Interviewer: The target is flavin reductase from Actinomycetes: MGSLASGVSVVTALDASGRPHGLTSSSVCSVSKDPPLLLFCVRQVSATLDAIRETGGFAVNFLDADGHEISELFASYNDDKFASVAWRPGDVAGMPRLEPTVAFTECALHDVIAAGDHVIVLGRLVGGATVPDRFPLGYWRGTYVRVSPPQYRREERNGHRPSDPSQSFHLE

The starting minibinder is: SDDDEAEAFARVQATNAMRILPEILRQALKDGTVGSPAIQRVEKYARMMLEFSGDLVPPDVAEEMRELLEKADQ

Backbone model:
Amino acid sequence: MGSLASGVSVVTALDASGRPHGLTSSSVCSVSKDPPLLLFCVRQVSATLDAIRETGGFAVNFLDADGHEISELFASYNDDKFASVAWRPGDVAGMPRLEPTVAFTECALHDVIAAGDHVIVLGRLVGGATVPDRFPLGYWRGTYVRVSPPQYRREERNGHRPSDPSQSFHLE
Amino acid sequence: SDDDEAEAFARVQATNAMRILPEILRQALKDGTVGSPAIQRVEKYARMMLEFSGDLVPPDVAEEMRELLEKADQ
Repeated sequence: MGSLASGVSVVTALDASGRPHGLTSSSVCSVSKDPPLLLFCVRQVSATLDAIRETGGFAVNFLDADGHEISELFASYNDDKFASVAWRPGDVAGMPRLEPTVAFTECALHDVIAAGDHVIVLGRLVGGATVPDRFPLGYWRGTYVRVSPPQYRREERNGHRPSDPSQSFHLE
Repeated sequence: SDDDEAEAFARVQATNAMRILPEILRQALKDGTVGSPAIQRVEKYARMMLEFSGDLVPPDVAEEMRELLEKADQ
């Protein structure tokens, strides 16, 4: 079984009070280019899922290889998750964006399906950003899904600066 | 390398997601609940996901999903 650190995401949301919530997910997948959809699955009820239903939005933080501690934190029942990590609001919907990521996308809630003991959540992509040296921008636009992620990272190795991660795009 | 790790991440994410939907479909076939509105939506999204992301997973994973969707239509 490939238990790679890079195979894990943190789904984040804001509740009606503006309080951030998050959960670790290993099931995020792109569903469609048009409309631009992704999904993730959970087996449990959580404050994050409640916040998503309440406010109609969420974000996906695709962790990078240094994200093991973040993954463990957001898989735990710790009430203080966001007090111990660096985060900032996303540019489009203000959803919590974590620092150790290869990519970040913001979504509007598209569908919630309760099927047995699973809950499947679908989101329509409304914005996103990539860390230029990690995750390819083309995976977010769907048009370049057949292009592997490594193609976008070659140019980023020559510029070692952390770009402004708040750069984003709007999907129409 | 970092390029290899990013590709492995994308393939693991797609593979993990594609394991969950077949599990739900298999259970619905056993329980006779394939016609329910919830399962119909699972089938819809599973087909969309195969078309968009099926090249990111091992071929036997994608083929199992296709076979389950065919059984669900019967």

Designer: Every structure and binding outcome here is a computed prediction, not a measurement.

Interviewer: The first candidate changes the binder by Q13T+R41W+V42F. What do the original residues touch?

Designer: Q13, in the binder's first helix, rests against target G7. In the second helix, R41 forms a salt bridge with target D111 and leans on I113, while V42 grazes target I113 and I120. The candidate is predicted to bind far worse than the start, with no reliable placement. Tryptophan cannot replace arginine's charge, which may matter, though any of the changes could be responsible. The start remains our template, the best design so far.

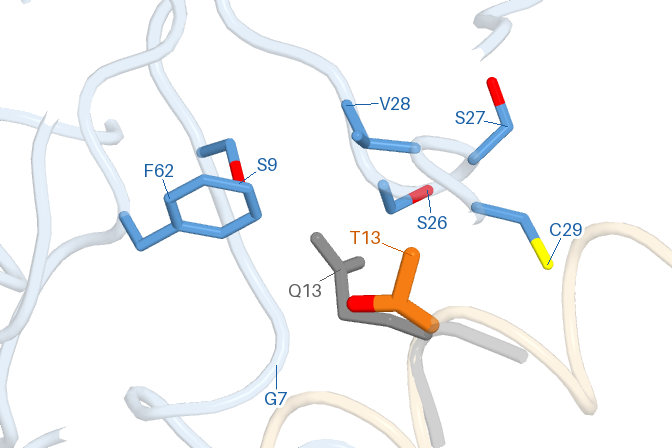
Q13T is shown near target G7, S9 and S27, with the old side chain gray, the new one orange and target residues blue. These views use one predicted model apiece and draw its polar contacts as dashes; the text follows the consensus of the predictions, so the two can differ.

Interviewer: What about N16S+R41Y?

Designer: Binder N16, in the first helix, hydrogen-bonds to the backbone of target S26, and R41 pairs with target D111. This underperforms the template badly in silico and finds no trustworthy pose. Serine may be too short for that bond, and the charge pair is again removed.

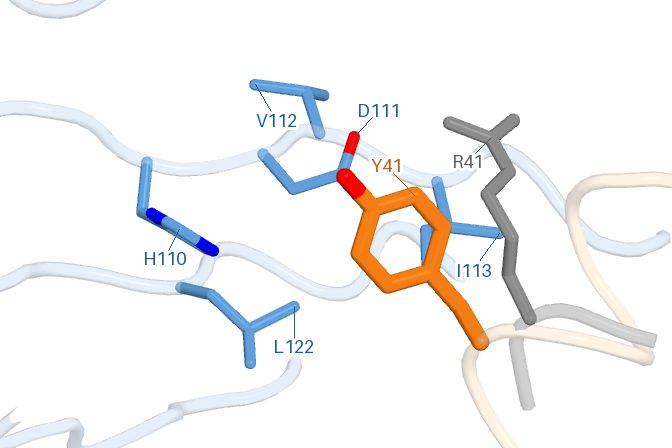
R41Y is shown beside target D111, V112 and I113.

Interviewer: And A38Y+Y45N, in the second helix?

Designer: A38 skims target I113 and A114. Y45 hydrogen-bonds to target D111 and lies against I113 and L122. By the model, this candidate is far less likely to bind, and its position is uncertain. Asparagine probably cannot cover that hydrophobic strand surface, although tyrosine at 38 could also crowd it.

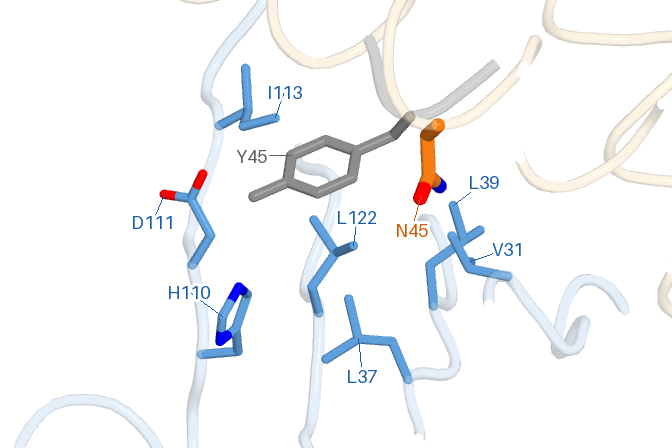
Y45N appears with target D111, I113 and L122.

Interviewer: How does D2Y+Y45R fare?

Designer: D2, early in the first helix, has no lasting contact, while Y45 covers that same patch. Predicted binding is far worse, with no dependable pose. Arginine could in principle pair with target D111, so I suspect the tyrosine ring matters, though D2Y is not ruled out.

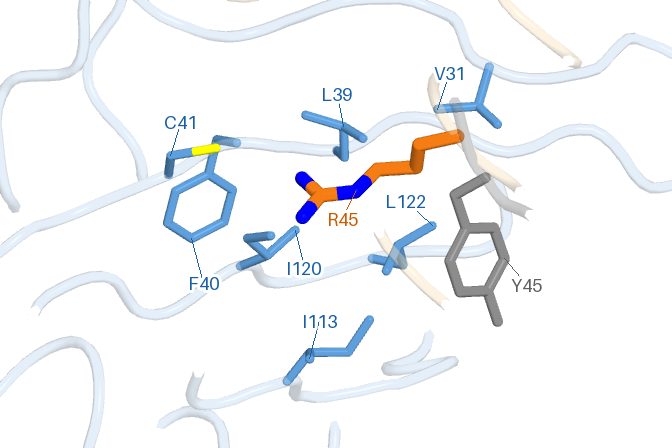
Y45R is drawn among target L39, I113 and L122.

Interviewer: What happens with F52I+L56A?

Designer: Both sit late in the second helix. F52 lies along target S30 through K33, and L56 has no steady partner. The candidate underperforms in silico and cannot be placed confidently. Branched isoleucine may fit that stretch poorly, or L56 may support the binder's fold.

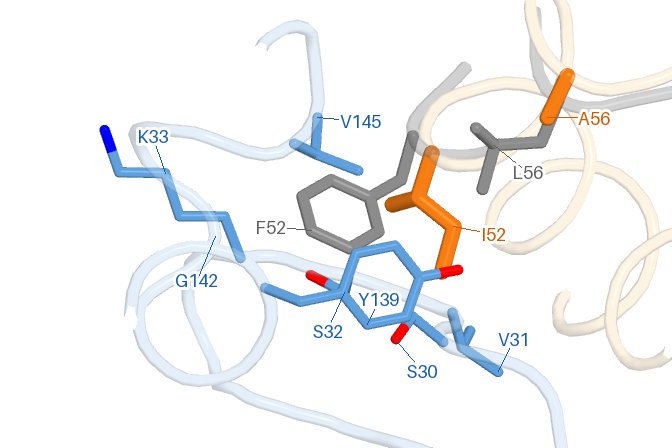
F52I+L56A is shown near target S30, V31, S32 and K33.

Interviewer: And F9A+V34A+M49F?

Designer: F9, in the first helix, touches target G7, V8 and F62. V34 sits in a loop without steady contact, and M49, in the second helix, meets target C29, V31 and L39. This is predicted to bind far better and becomes the template. The binder shifts: A9 meets target A5 and S6, F49 rests on target C29, and A6 reaches target P136. Binder Q13 gains a hydrogen bond to the backbone of target S27, while binder A17 leaves target C29. Removing bulk at 9 may let the helix settle against the target's loops, but no change is tested alone.

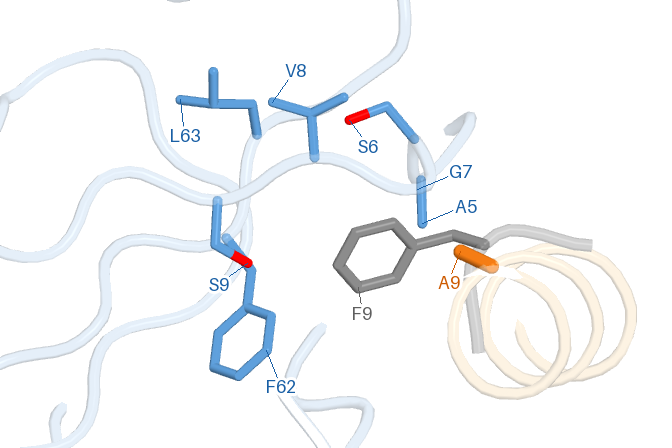
F9A appears with target A5, S6, G7, V8 and F62.

Interviewer: On that template, what does V12A+P22I do?

Designer: Both are in the first helix, where V12 brushes target S26 and P22 has no stable contact. The candidate outperforms the template in silico and replaces it. A12 still only brushes S26, and I22 gains no partner. Elsewhere, binder A14 gains target C29 and F49 gains target V31, while binder A6, A9 and M48 lose target P136, A5 and V31, respectively. Alanine favors helices and proline disrupts them, so a better-formed helix is a plausible reason.

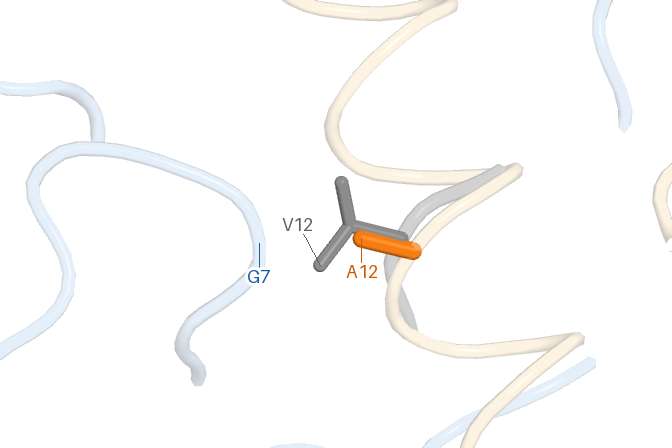
V12A is shown near target G7.

Interviewer: What about I22V+D60E?

Designer: Neither I22 nor D60, in the third helix, engages the target. Predicted binding is about the same, so the template stays. Binder I24 loses target H118, but the new residues remain uninvolved, as one might expect of conservative changes outside the interface.

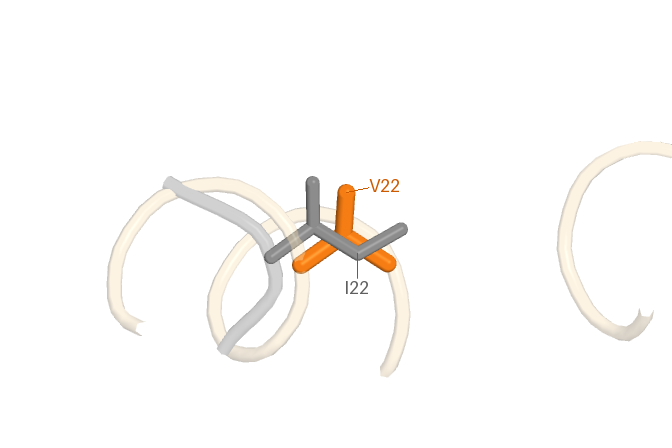
I22V is shown with no target residue close enough to draw.

Interviewer: And Q13L+N16Y?

Designer: Q13 now nestles against target G7, V8 and S26 through V28, hydrogen-bonding to S9 and the backbones of S27 and V28. N16 bonds to target S26 and touches S27. The model makes this candidate far less likely to bind, with no credible pose. Leucine's side chain cannot make those hydrogen bonds, and tyrosine may be too large beside the loop.

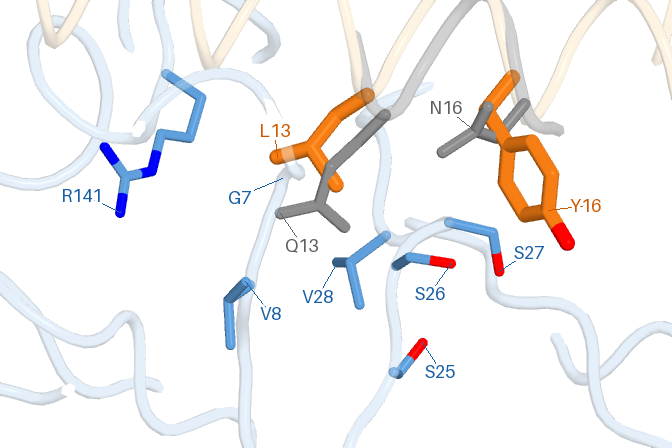
Q13L+N16Y is drawn with target G7, V8, S26, S27 and V28.

Interviewer: How about E5A+Q40K+K71L?

Designer: These lie one in each helix, none in steady contact with the target. The candidate matches the template in silico and is not kept. The new residues find no partners either, suggesting these charges matter little.

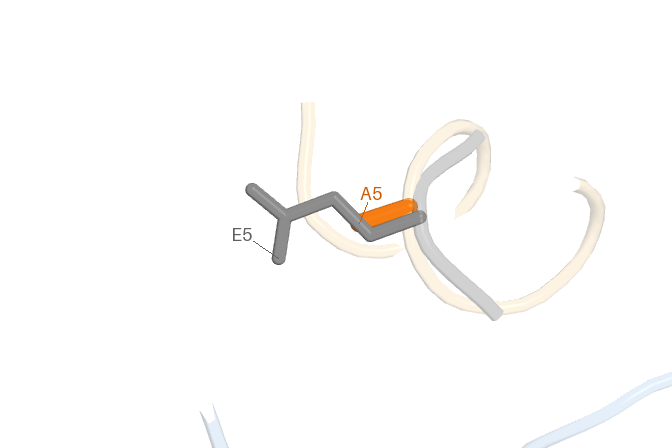
E5A appears without any target residue in drawing range.

Interviewer: What does N16D+D55P give?

Designer: N16 holds the backbone of target S26, and D55, late in the second helix, forms a salt bridge with target R141. Binding is predicted to be roughly unchanged, and the template stands. The pose shifts, D16 hydrogen-bonds to target S26, and neither P55 nor F52 holds target R141. That salt bridge therefore looks dispensable.

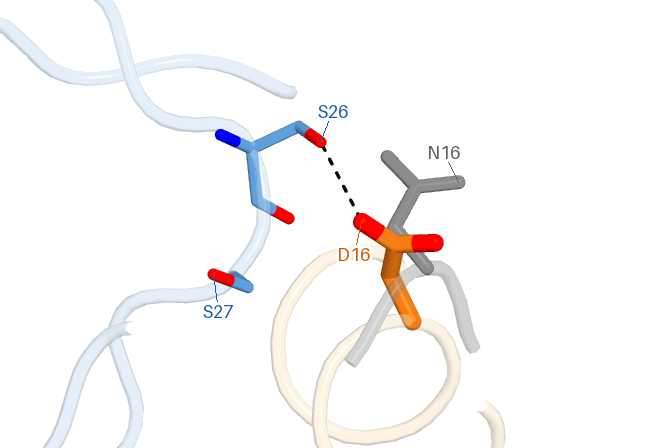
N16D is shown beside target S26 and S27.

Interviewer: And E7S+E23L, in the first helix?

Designer: E7 has no regular partner, and E23 only grazes target H118. By the model, this is about as likely to bind, so it is set aside. Neither replacement holds the target, and both glutamates probably contribute little.

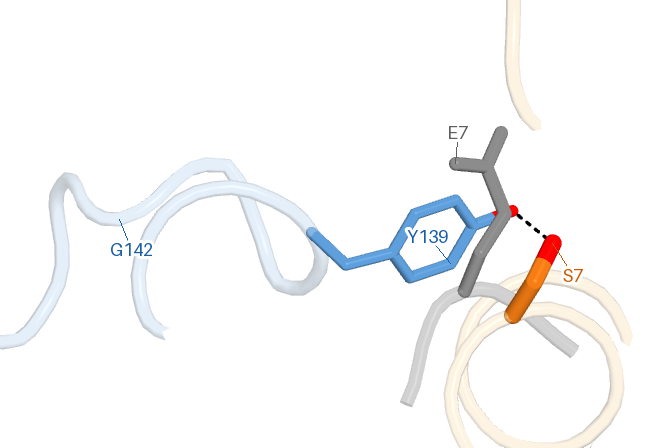
E7S is drawn near target Y139 and G142.

Interviewer: What about I20A+I24V+F52N?

Designer: In the first helix, I20 touches target C41 and H118, and I24 touches target A115, H118 and I120. F52 spans target S30 through K33 and R141. The candidate performs on a par with the template in silico and is not adopted. A20 retains target C41 and V24 retains target H118, which binder E23 now hydrogen-bonds. N52 hydrogen-bonds to target S30 and rests on V31 and S32. New polar bonds may offset the lost packing, so 52 apparently need not be aromatic.

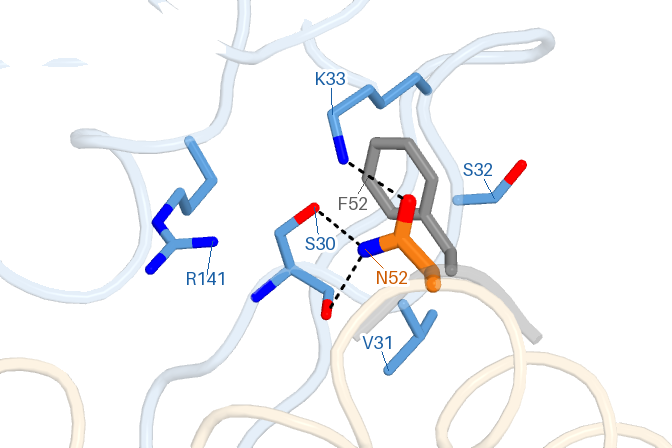
F52N appears with target S30, V31, S32, K33 and R141.

Interviewer: How does E5A+A46G+K71L do?

Designer: None of these, including A46 in the second helix, has a persistent target contact. Predicted binding stays level, and the template is retained. Binder A5 now skims target S3, while V42 loses target I113 and F52 loses its backbone bond to target R141. Those losses seem tolerable.

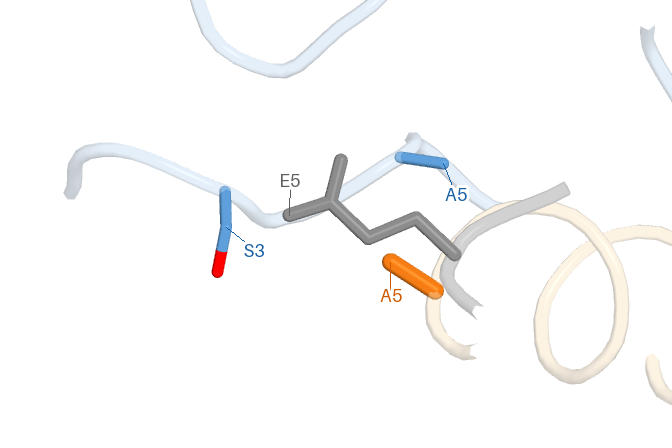
Binder E5A is shown near target S3 and A5.

Interviewer: And L21V+I24M+A38W?

Designer: L21, in the first helix, leans on target I120. I24 meets target A115, H118 and I120, and A38 lightly touches target I113 and A114. This is predicted to bind worse and is dropped. Yet V21 and M24 keep the same partners, and W38 reaches target A115. Binder N16 and V42 lose packing against target S27 and I120, respectively, but there are gains too, so the contacts do not explain the decline.

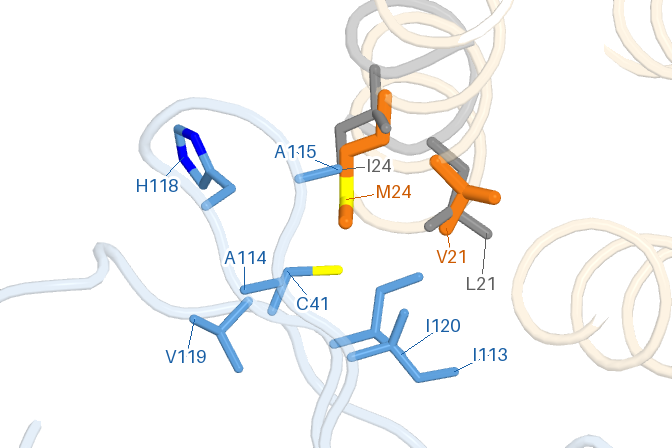
L21V+I24M is drawn with target A115, H118 and I120.

Interviewer: What about E23D+S53H?

Designer: E23 brushes target H118, and S53, in the second helix, hydrogen-bonds to the backbone of target S30. The result is a tie in silico, leaving the template in place. D23 has no steady partner, H53 rests against target S30 and G138, and binder E7 reaches target L137. That packing may balance losing the serine's bond and contacts with target H118 and R141.

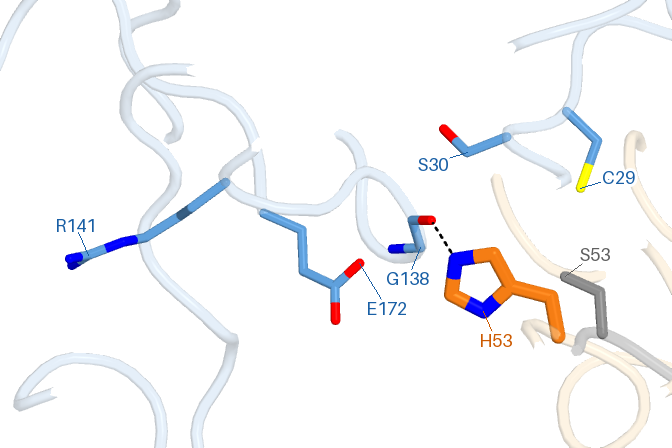
S53H appears beside target S30, G138 and R141.

Interviewer: Which design is best overall?

Designer: The one carrying F9A+V12A+P22I+V34A+M49F, which is predicted to bind far better than the start, with a confidently modelled interface: SDDDEAEAAARAQATNAMRILIEILRQALKDGTAGSPAIQRVEKYARMFLEFSGDLVPPDVAEEMRELLEKADQ

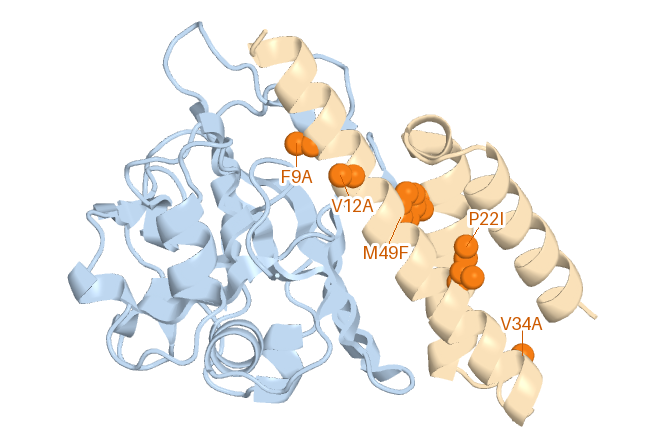
The final complex shows the target in pale blue and the binder in pale orange, with side chains that differ from the start as orange spheres.

Interviewer: What does this target want from a binder?

Designer: The predictions favor polar side chains against the target's S26 to V28 loop: glutamine at binder position 13, and asparagine or aspartate at 16. They favor binder R41 and Y45 at target D111 and I113, combining a charge pair, a hydrogen bond and hydrophobic cover. Nonpolar binder residues 20, 21, 24 and 42 meet the strands around target I120, with some room to shrink at 20 and 24. Binder F49 covers target C29 and V31, and 52 can use either phenylalanine's packing or asparagine's hydrogen bonds near target S30.

The favored designs also have alanine at 9 and 12 and no proline at 22. The predictions argue against replacing Q13, R41 or Y45, and suggest caution with large aromatics at 16 or 38 and isoleucine at 52. Because every candidate combines changes, each of these preferences is an inference.